# An antibody Fv against a Streptomyces Lrp/AsnC regulator

## The starting interface

The target was an Lrp/AsnC family transcriptional regulator from Streptomyces. All structures and binding outcomes here were computed, and none was measured experimentally.

Target sequence: MIRGYTAVIEDSRAGMLQAFIEIRLLGATDSDEIEGIAESIPEIEESHSIAGTSDALLKLRVRDVKHLQQVINAVRRTGKVEGTKTFIIMNTWTRATARAGTP

Starting Fv: VH: EVQLVESGGGLVQPGGSLRLSCVASGLTSNWYQMSWVRQAPGKGLEWVSAIVMETGTTYYSDSVKGRFTISRDSSMNTLYLQMDSLRVEDTAVYFCARGFVDILLGIPLLQFDFKYWGQGTLVTVSS VL: QSVVTQPPSVSAAPGQKVTISCSGGSFGDDNNEVSWYQQLPGTAPKLLIYDNDERASGIPDRFSGSKSGTSATLDITGLQTGDEADYYCGTWDNSLHTGVFGGGTKLTVL

Folding the sequences together gives this model.
Amino acid sequence: MIRGYTAVIEDSRAGMLQAFIEIRLLGATDSDEIEGIAESIPEIEESHSIAGTSDALLKLRVRDVKHLQQVINAVRRTGKVEGTKTFIIMNTWTRATARAGTP
Amino acid sequence: EVQLVESGGGLVQPGGSLRLSCVASGLTSNWYQMSWVRQAPGKGLEWVSAIVMETGTTYYSDSVKGRFTISRDSSMNTLYLQMDSLRVEDTAVYFCARGFVDILLGIPLLQFDFKYWGQGTLVTVSS
Amino acid sequence: QSVVTQPPSVSAAPGQKVTISCSGGSFGDDNNEVSWYQQLPGTAPKLLIYDNDERASGIPDRFSGSKSGTSATLDITGLQTGDEADYYCGTWDNSLHTGVFGGGTKLTVL
């Protein structure tokens, strides 16, 4: 299985912006709704339920800041989110597995 | 249920000062913006000022810059509007309203989607 | 210095359709989305439409909005006497960091 090579290809191919969106769910919204939000928005690549002041961290890929704003609006339109905070990813480092990265 | 309740309106002479309060209940975080919106008698709505509750970032319409100060007490979900150097044209019902905000790299991106409004408080500026 | 223009009044008979227009330079930026509010006499405004065309919770589908270029519209079909109110459009201008409402449109149901 070529896991490390696949990850490198995905990271290098788009020249696109990557971002995180932290979300705070409204009131009694179930944490299972986080996956539904992510599934409904194709730009979202990962969702992470987290413990802390926010309920989830969404990782996404977009063409530019205008497209990022459209995704933020799509998250808001779900009606399940009280507020969001968004971060643009400037760089990513990933530790290769020992099998993938023969020394 | 989210509720917003304004208070502090009244009669004041031109050049005077007044402080309005808005108490929010039913909210569990401060990830939103709060605005003051006013309506002079027989006139339309005018946006006055906004604050991002978490960051304290403030915005003012040109008509009130330098005279009004918006602030908040985030521990009590309370919004304030300090109005100084009042003019007759500031006579209005003042509403507080809650809208959405996204914080992008520390920069607030406000939305004009005021789902929750208070009942309003009347400010009358006359001699 | 944003200016948003609405007709001062519109009217139509019960059961008919009315369109309320709204225009302003701030609407030309796709990120400056339009909202619509209904205000019954002596009450606070009520959100009808946000994000140009999304109905707020509990708003019937006979209310609809749209935005194209520097113009936005609110359509109300199946007019009822209870729809008689003032209607406001508005936006947050992200470039100017200011909120702006239109001057309002009085809807009369005759």

Numbering is sequential along each chain; binder residues are marked VH or VL.

CDR-H3 lay along a target strand, with VH I103 and L105 pairing backbone to backbone with target T84 and T86. VH W31 covered target G83 to K85 and neighbouring residues. On a target helix, R76 and R77 formed salt bridges with VH D113, VL E33 and VL D51.

## The strand and the helix arginines

The first design combined VH E54->K with VH I103->S and was predicted to weaken binding, so the start remained the running best. No reliable pose emerged. In CDR-H2, lysine replaced the salt-bridge partner of target K85 with a like charge, while serine shortened a side chain that had rested against K85. Either could have been responsible.

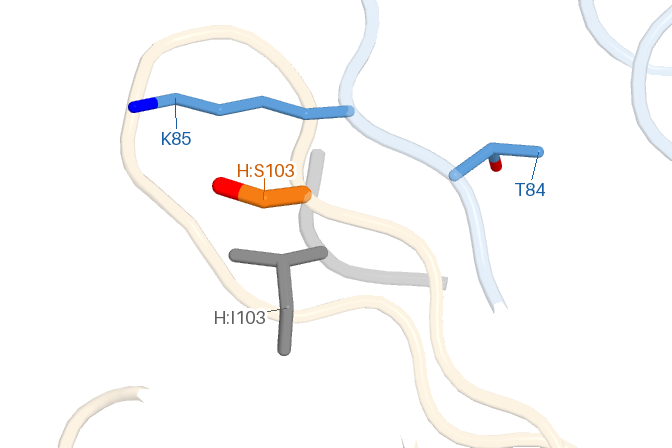
VH I103->S beside target T84 and K85, with the old side chain gray, the new one orange and target residues blue. In every panel, a dashed line is a polar contact in that particular model; a bond that most other predictions lack is treated as absent in the text.

With VH Q111->E, the modelled interface improved, and this design became the running best. The CDR-H3 glutamine had hydrogen-bonded to target N73 and R76. Glutamate kept the packing against R76 and exchanged those bonds for a salt bridge, probably a better match for this positively charged helix.

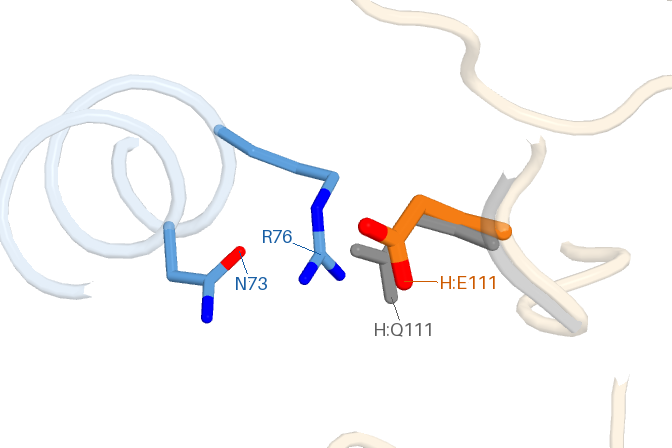
VH Q111->E with target N73 and R76.

VL E54->W, in CDR-L2, was predicted to strengthen binding and was carried forward. Glutamate had both touched target R77 and formed a salt bridge with it; tryptophan kept only the packing. A broad aromatic ring can lie against an arginine side chain, which may have outweighed the lost charge pair.

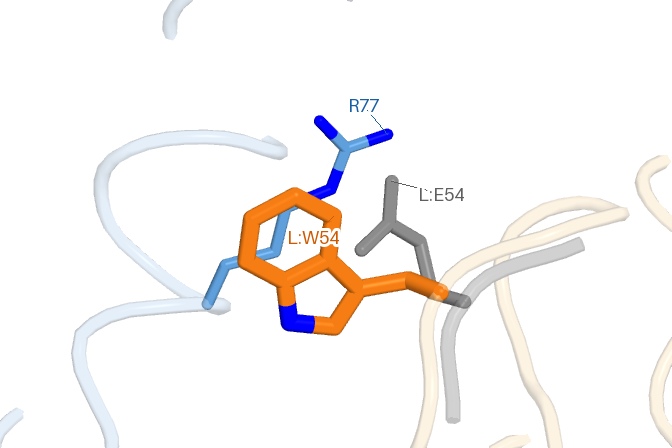
VL E54->W with target R77.

Pairing VH L27->Y with VL D51->K made the modelled interface deteriorate sharply, and both were dropped. The model could not place this Fv with confidence. VH L27, in CDR-H1, had touched target E82, and VL D51, in CDR-L2, had bridged target R76 and R77. Repulsion between lysine and those arginines was a plausible cause, although the tyrosine may have contributed.

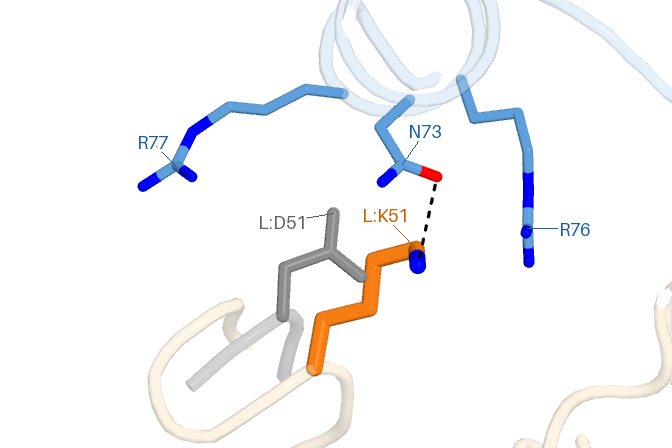
VL D51->K with target N73, R76 and R77.

## CDR-H3 and the neighbouring CDR-L2

VH R98->L and VH L105->Q together improved the modelled interface, giving a new running best. VH L98 lost the arginine's hydrogen bond to the target E82 backbone and made no consistent contact. VH Q105 kept the backbone pairing with target T86 and the packing on F87 and I88, and added a hydrogen bond to the I88 backbone. VH L104 also met target I88. Firmer attachment along the strand may explain the gain, but neither substitution was tested alone.

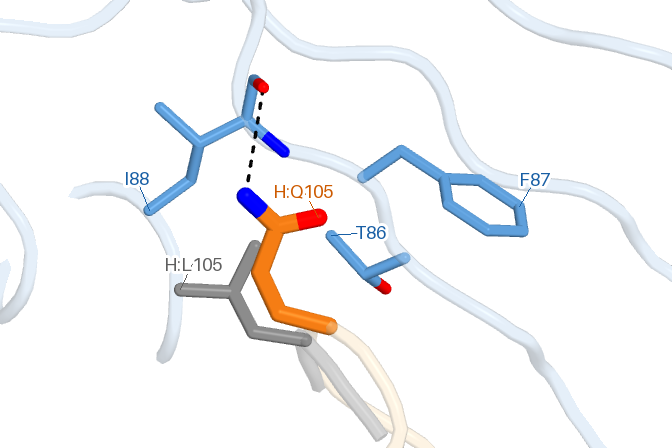
VH L105->Q with target T86, F87 and I88.

VH V101->I left predicted binding essentially unchanged and was not kept. Valine had only grazed target G83 and T84, whereas isoleucine made a backbone hydrogen bond with T84. Nearby, VH F100 gained packing on target L26 but lost it on R76, so gains and losses may have cancelled.

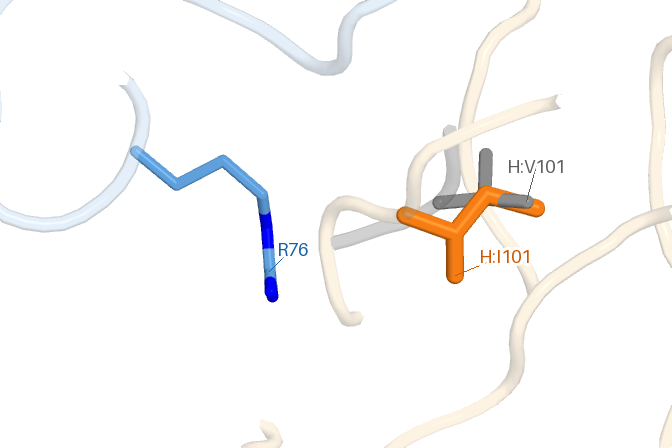
VH V101->I with target R76.

The modelled interface deteriorated with VL D51->N, and aspartate was retained. Asparagine still lay against target N73 and R77, but a hydrogen bond to R77 replaced the salt bridges to R76 and R77. Because the two side chains have nearly the same shape, the result pointed to the negative charge as the useful feature.

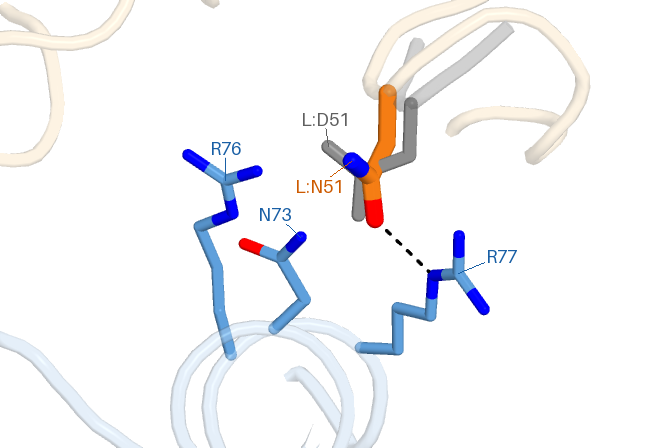
VL D51->N with target N73, R76 and R77.

A design carrying VH D102->Y and VL D53->R was predicted to weaken binding greatly and was set aside. VH D102 had hydrogen-bonded to target T84 and T86. Tyrosine bonded to target Q69 instead, and VH F100 lost its packing on target E82 and G83. VL R53 lost the aspartate's faint contact with target R77 and brought positive charge towards the helix. Either the bulk or the charge could have been costly.

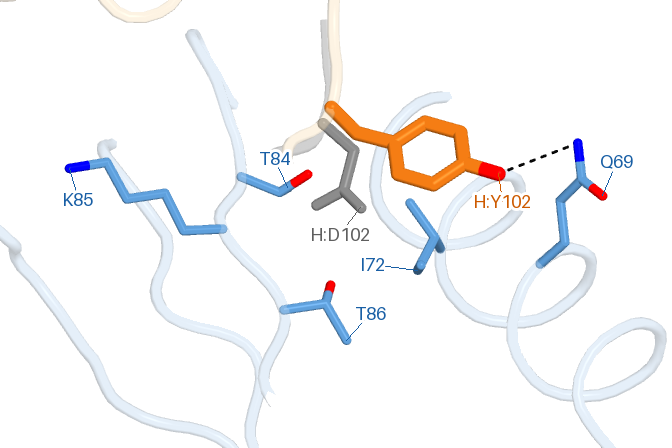
VH D102->Y with target Q69, I72, T84, K85 and T86.

## Where CDR-H1 and CDR-H3 meet the strand

VH W31->I with VH I103->L was predicted to strengthen binding, and the running best took on both. Isoleucine gave up the tryptophan's contacts with target E22, I23, R24 and S54, but stayed against G83 to K85 and gained a backbone hydrogen bond to G83. VH L103 preserved the earlier contacts at its position, while VH V101 now paired with the target T84 backbone. The smaller residue at VH 31 may have let the loops settle onto the strand, though its share of the gain was not isolated.

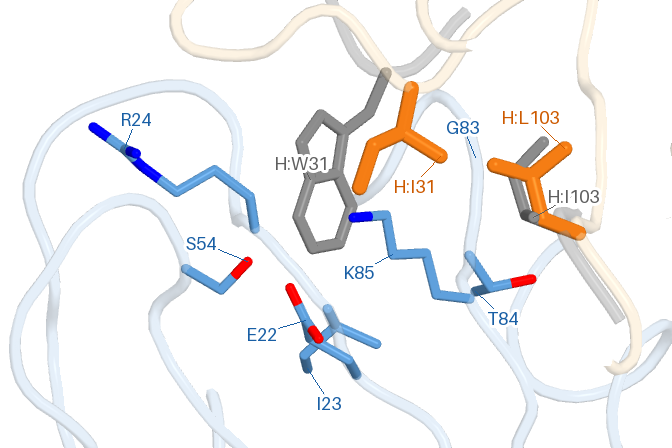
VH W31->I and VH I103->L with target E22, I23, R24, S54 and G83 to K85.

Under VH I31->R and VH D102->N, the modelled interface deteriorated markedly, and neither was adopted. Arginine kept the backbone bond to target G83 and reached target E22 and S54, but placed its charge close to target K85. Asparagine preserved the hydrogen bonds to target T84 and T86 without the aspartate's charge. Both substitutions made the binder more positive, which may have outweighed the new salt bridge to E22.

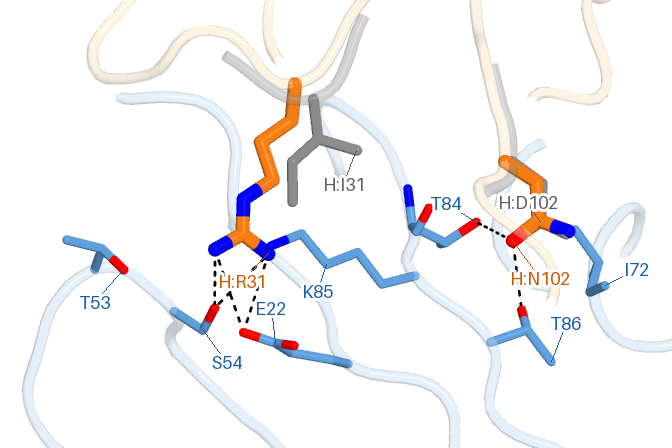
VH I31->R and VH D102->N with target E22, S54, I72 and T84 to T86.

The combination of VH D102->E and VL E33->L was predicted to weaken binding, leaving the running best unchanged. VH E102 retained the hydrogen bonds to target T84 and T86, although VH F100 lost contact with target I72. In CDR-L1, leucine gave up a hydrogen bond to target N73 and a salt bridge to R76. That loss was the more visible change, but the longer side chain at VH 102 could also have mattered.

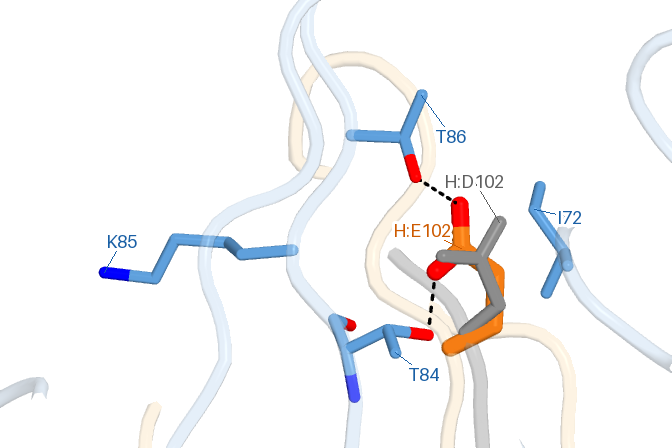
VH D102->E with target I72, T84, K85 and T86.

## Between the helix and the strand

VH T28->E together with VH F100->Q brought a large deterioration in the modelled interface and was discarded. The CDR-H1 threonine had engaged target R24 and L25, whereas glutamate touched only G27. Phenylalanine had spanned target I72, R76 and E82 to T84; glutamine reached only R76. VH I31 also lost its backbone bond to target G83. Removing the ring probably hurt, although it was not the only change.

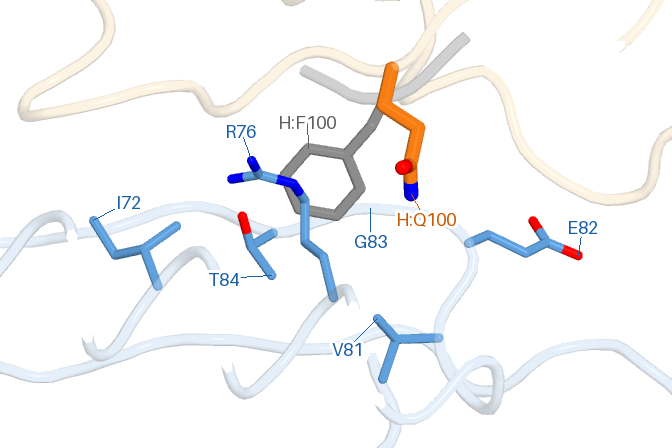
VH F100->Q with target I72, R76 and V81 to T84.

VH F100->W and VH Q105->F were jointly predicted to weaken binding substantially, so the running best stood. Tryptophan exchanged contact with target I72 for V81. VH F105 kept its backbone pairing with target T86 but lost the F87 contact and the hydrogen bond to I88. The bond between VH I31 and target G83 again disappeared, suggesting that one or both larger rings disturbed the fit.

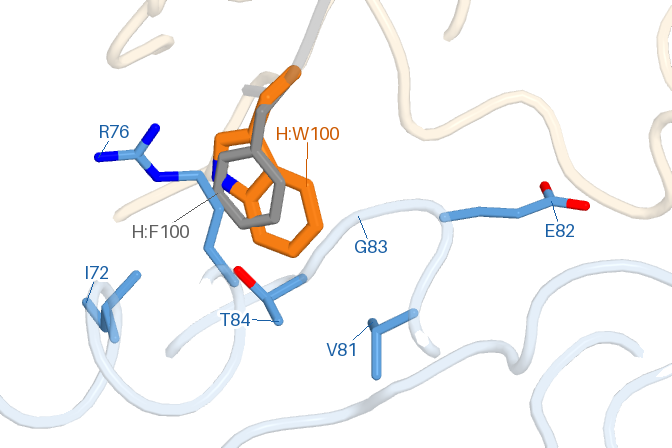
VH F100->W with target I72, R76 and V81 to T84.

On its own, VH V101->T made the modelled interface deteriorate steeply and was rejected. Threonine lost the backbone bond to target T84 and hardly met the target, while VH I31 lost its bond to target G83. Since isoleucine had been tolerated in an earlier background, a nonpolar side chain here may help shape the loop.

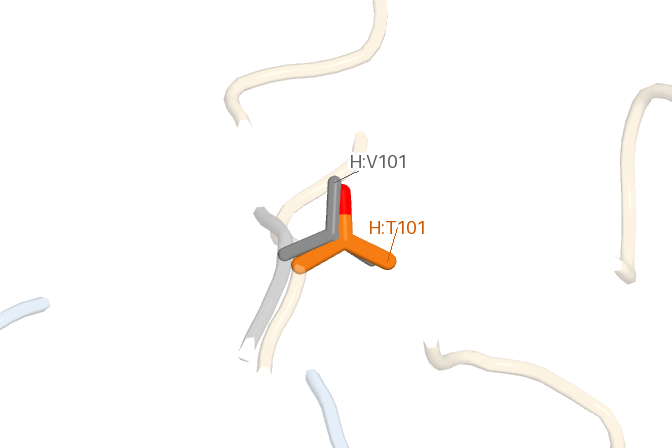
VH V101->T, with no target residue close enough to be drawn.

Combining VH S29->T with VH V101->T was also predicted to weaken binding greatly, and neither was kept. VH T29, in CDR-H1, stayed against target R24 and added a hydrogen bond to E82. This time VH T101 kept its backbone bond to target T84. The contacts did not explain the decline, but the shared substitution implicated VH T101.

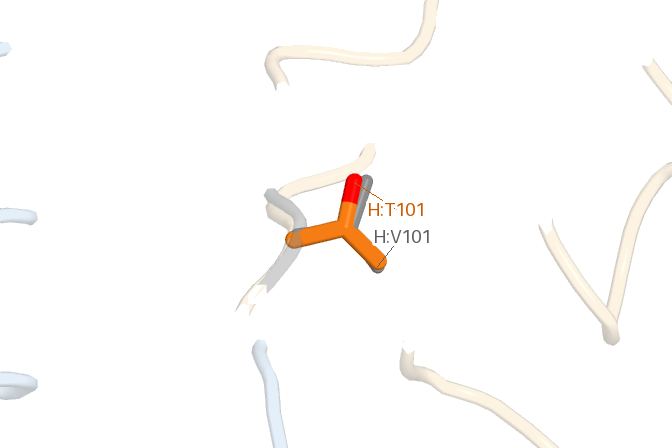
VH V101->T in the design with VH S29->T, with no target residue near enough to be shown.

## The whole complex

The best design overall carried VH W31->I, R98->L, I103->L, L105->Q and Q111->E, plus VL E54->W. Its interface was modelled confidently, and it was predicted to bind much more strongly than the start.

Final Fv: VH: EVQLVESGGGLVQPGGSLRLSCVASGLTSNIYQMSWVRQAPGKGLEWVSAIVMETGTTYYSDSVKGRFTISRDSSMNTLYLQMDSLRVEDTAVYFCALGFVDLLQGIPLLEFDFKYWGQGTLVTVSS VL: QSVVTQPPSVSAAPGQKVTISCSGGSFGDDNNEVSWYQQLPGTAPKLLIYDNDWRASGIPDRFSGSKSGTSATLDITGLQTGDEADYYCGTWDNSLHTGVFGGGTKLTVL

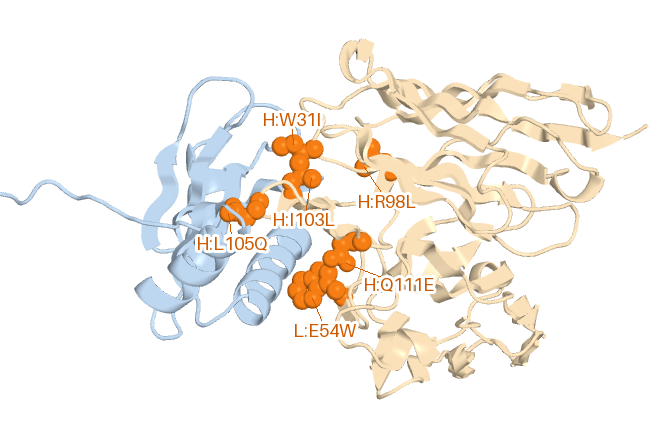
The final complex, with the target pale blue, the binder pale orange and side chains that differ from the start as orange spheres.

## What the target wants

The predictions favored backbone pairing with target G83, T84 and T86, supplied by VH I31, V101, L103 and Q105. Aliphatic side chains suited VH 31, 101 and 103, and glutamine at VH 105 could also bond to the target I88 backbone. VH F100 spanned helix and strand, beside VH D102, which bonded to target T84 and T86. Replacements at VH 100 and 102 fared worse, though always alongside another substitution.

Target R76 and R77 were best met by acidic side chains at VH 111 and VL 51, supported by VH D113 and VL E33, with tryptophan at VL 54 against R77. The clearest changes to avoid were neutralising VL D51 and placing threonine at VH 101. With less certainty, the predictions also disfavored added positive charge near target R76, R77 or K85, and larger rings at VH 100, 102 and 105.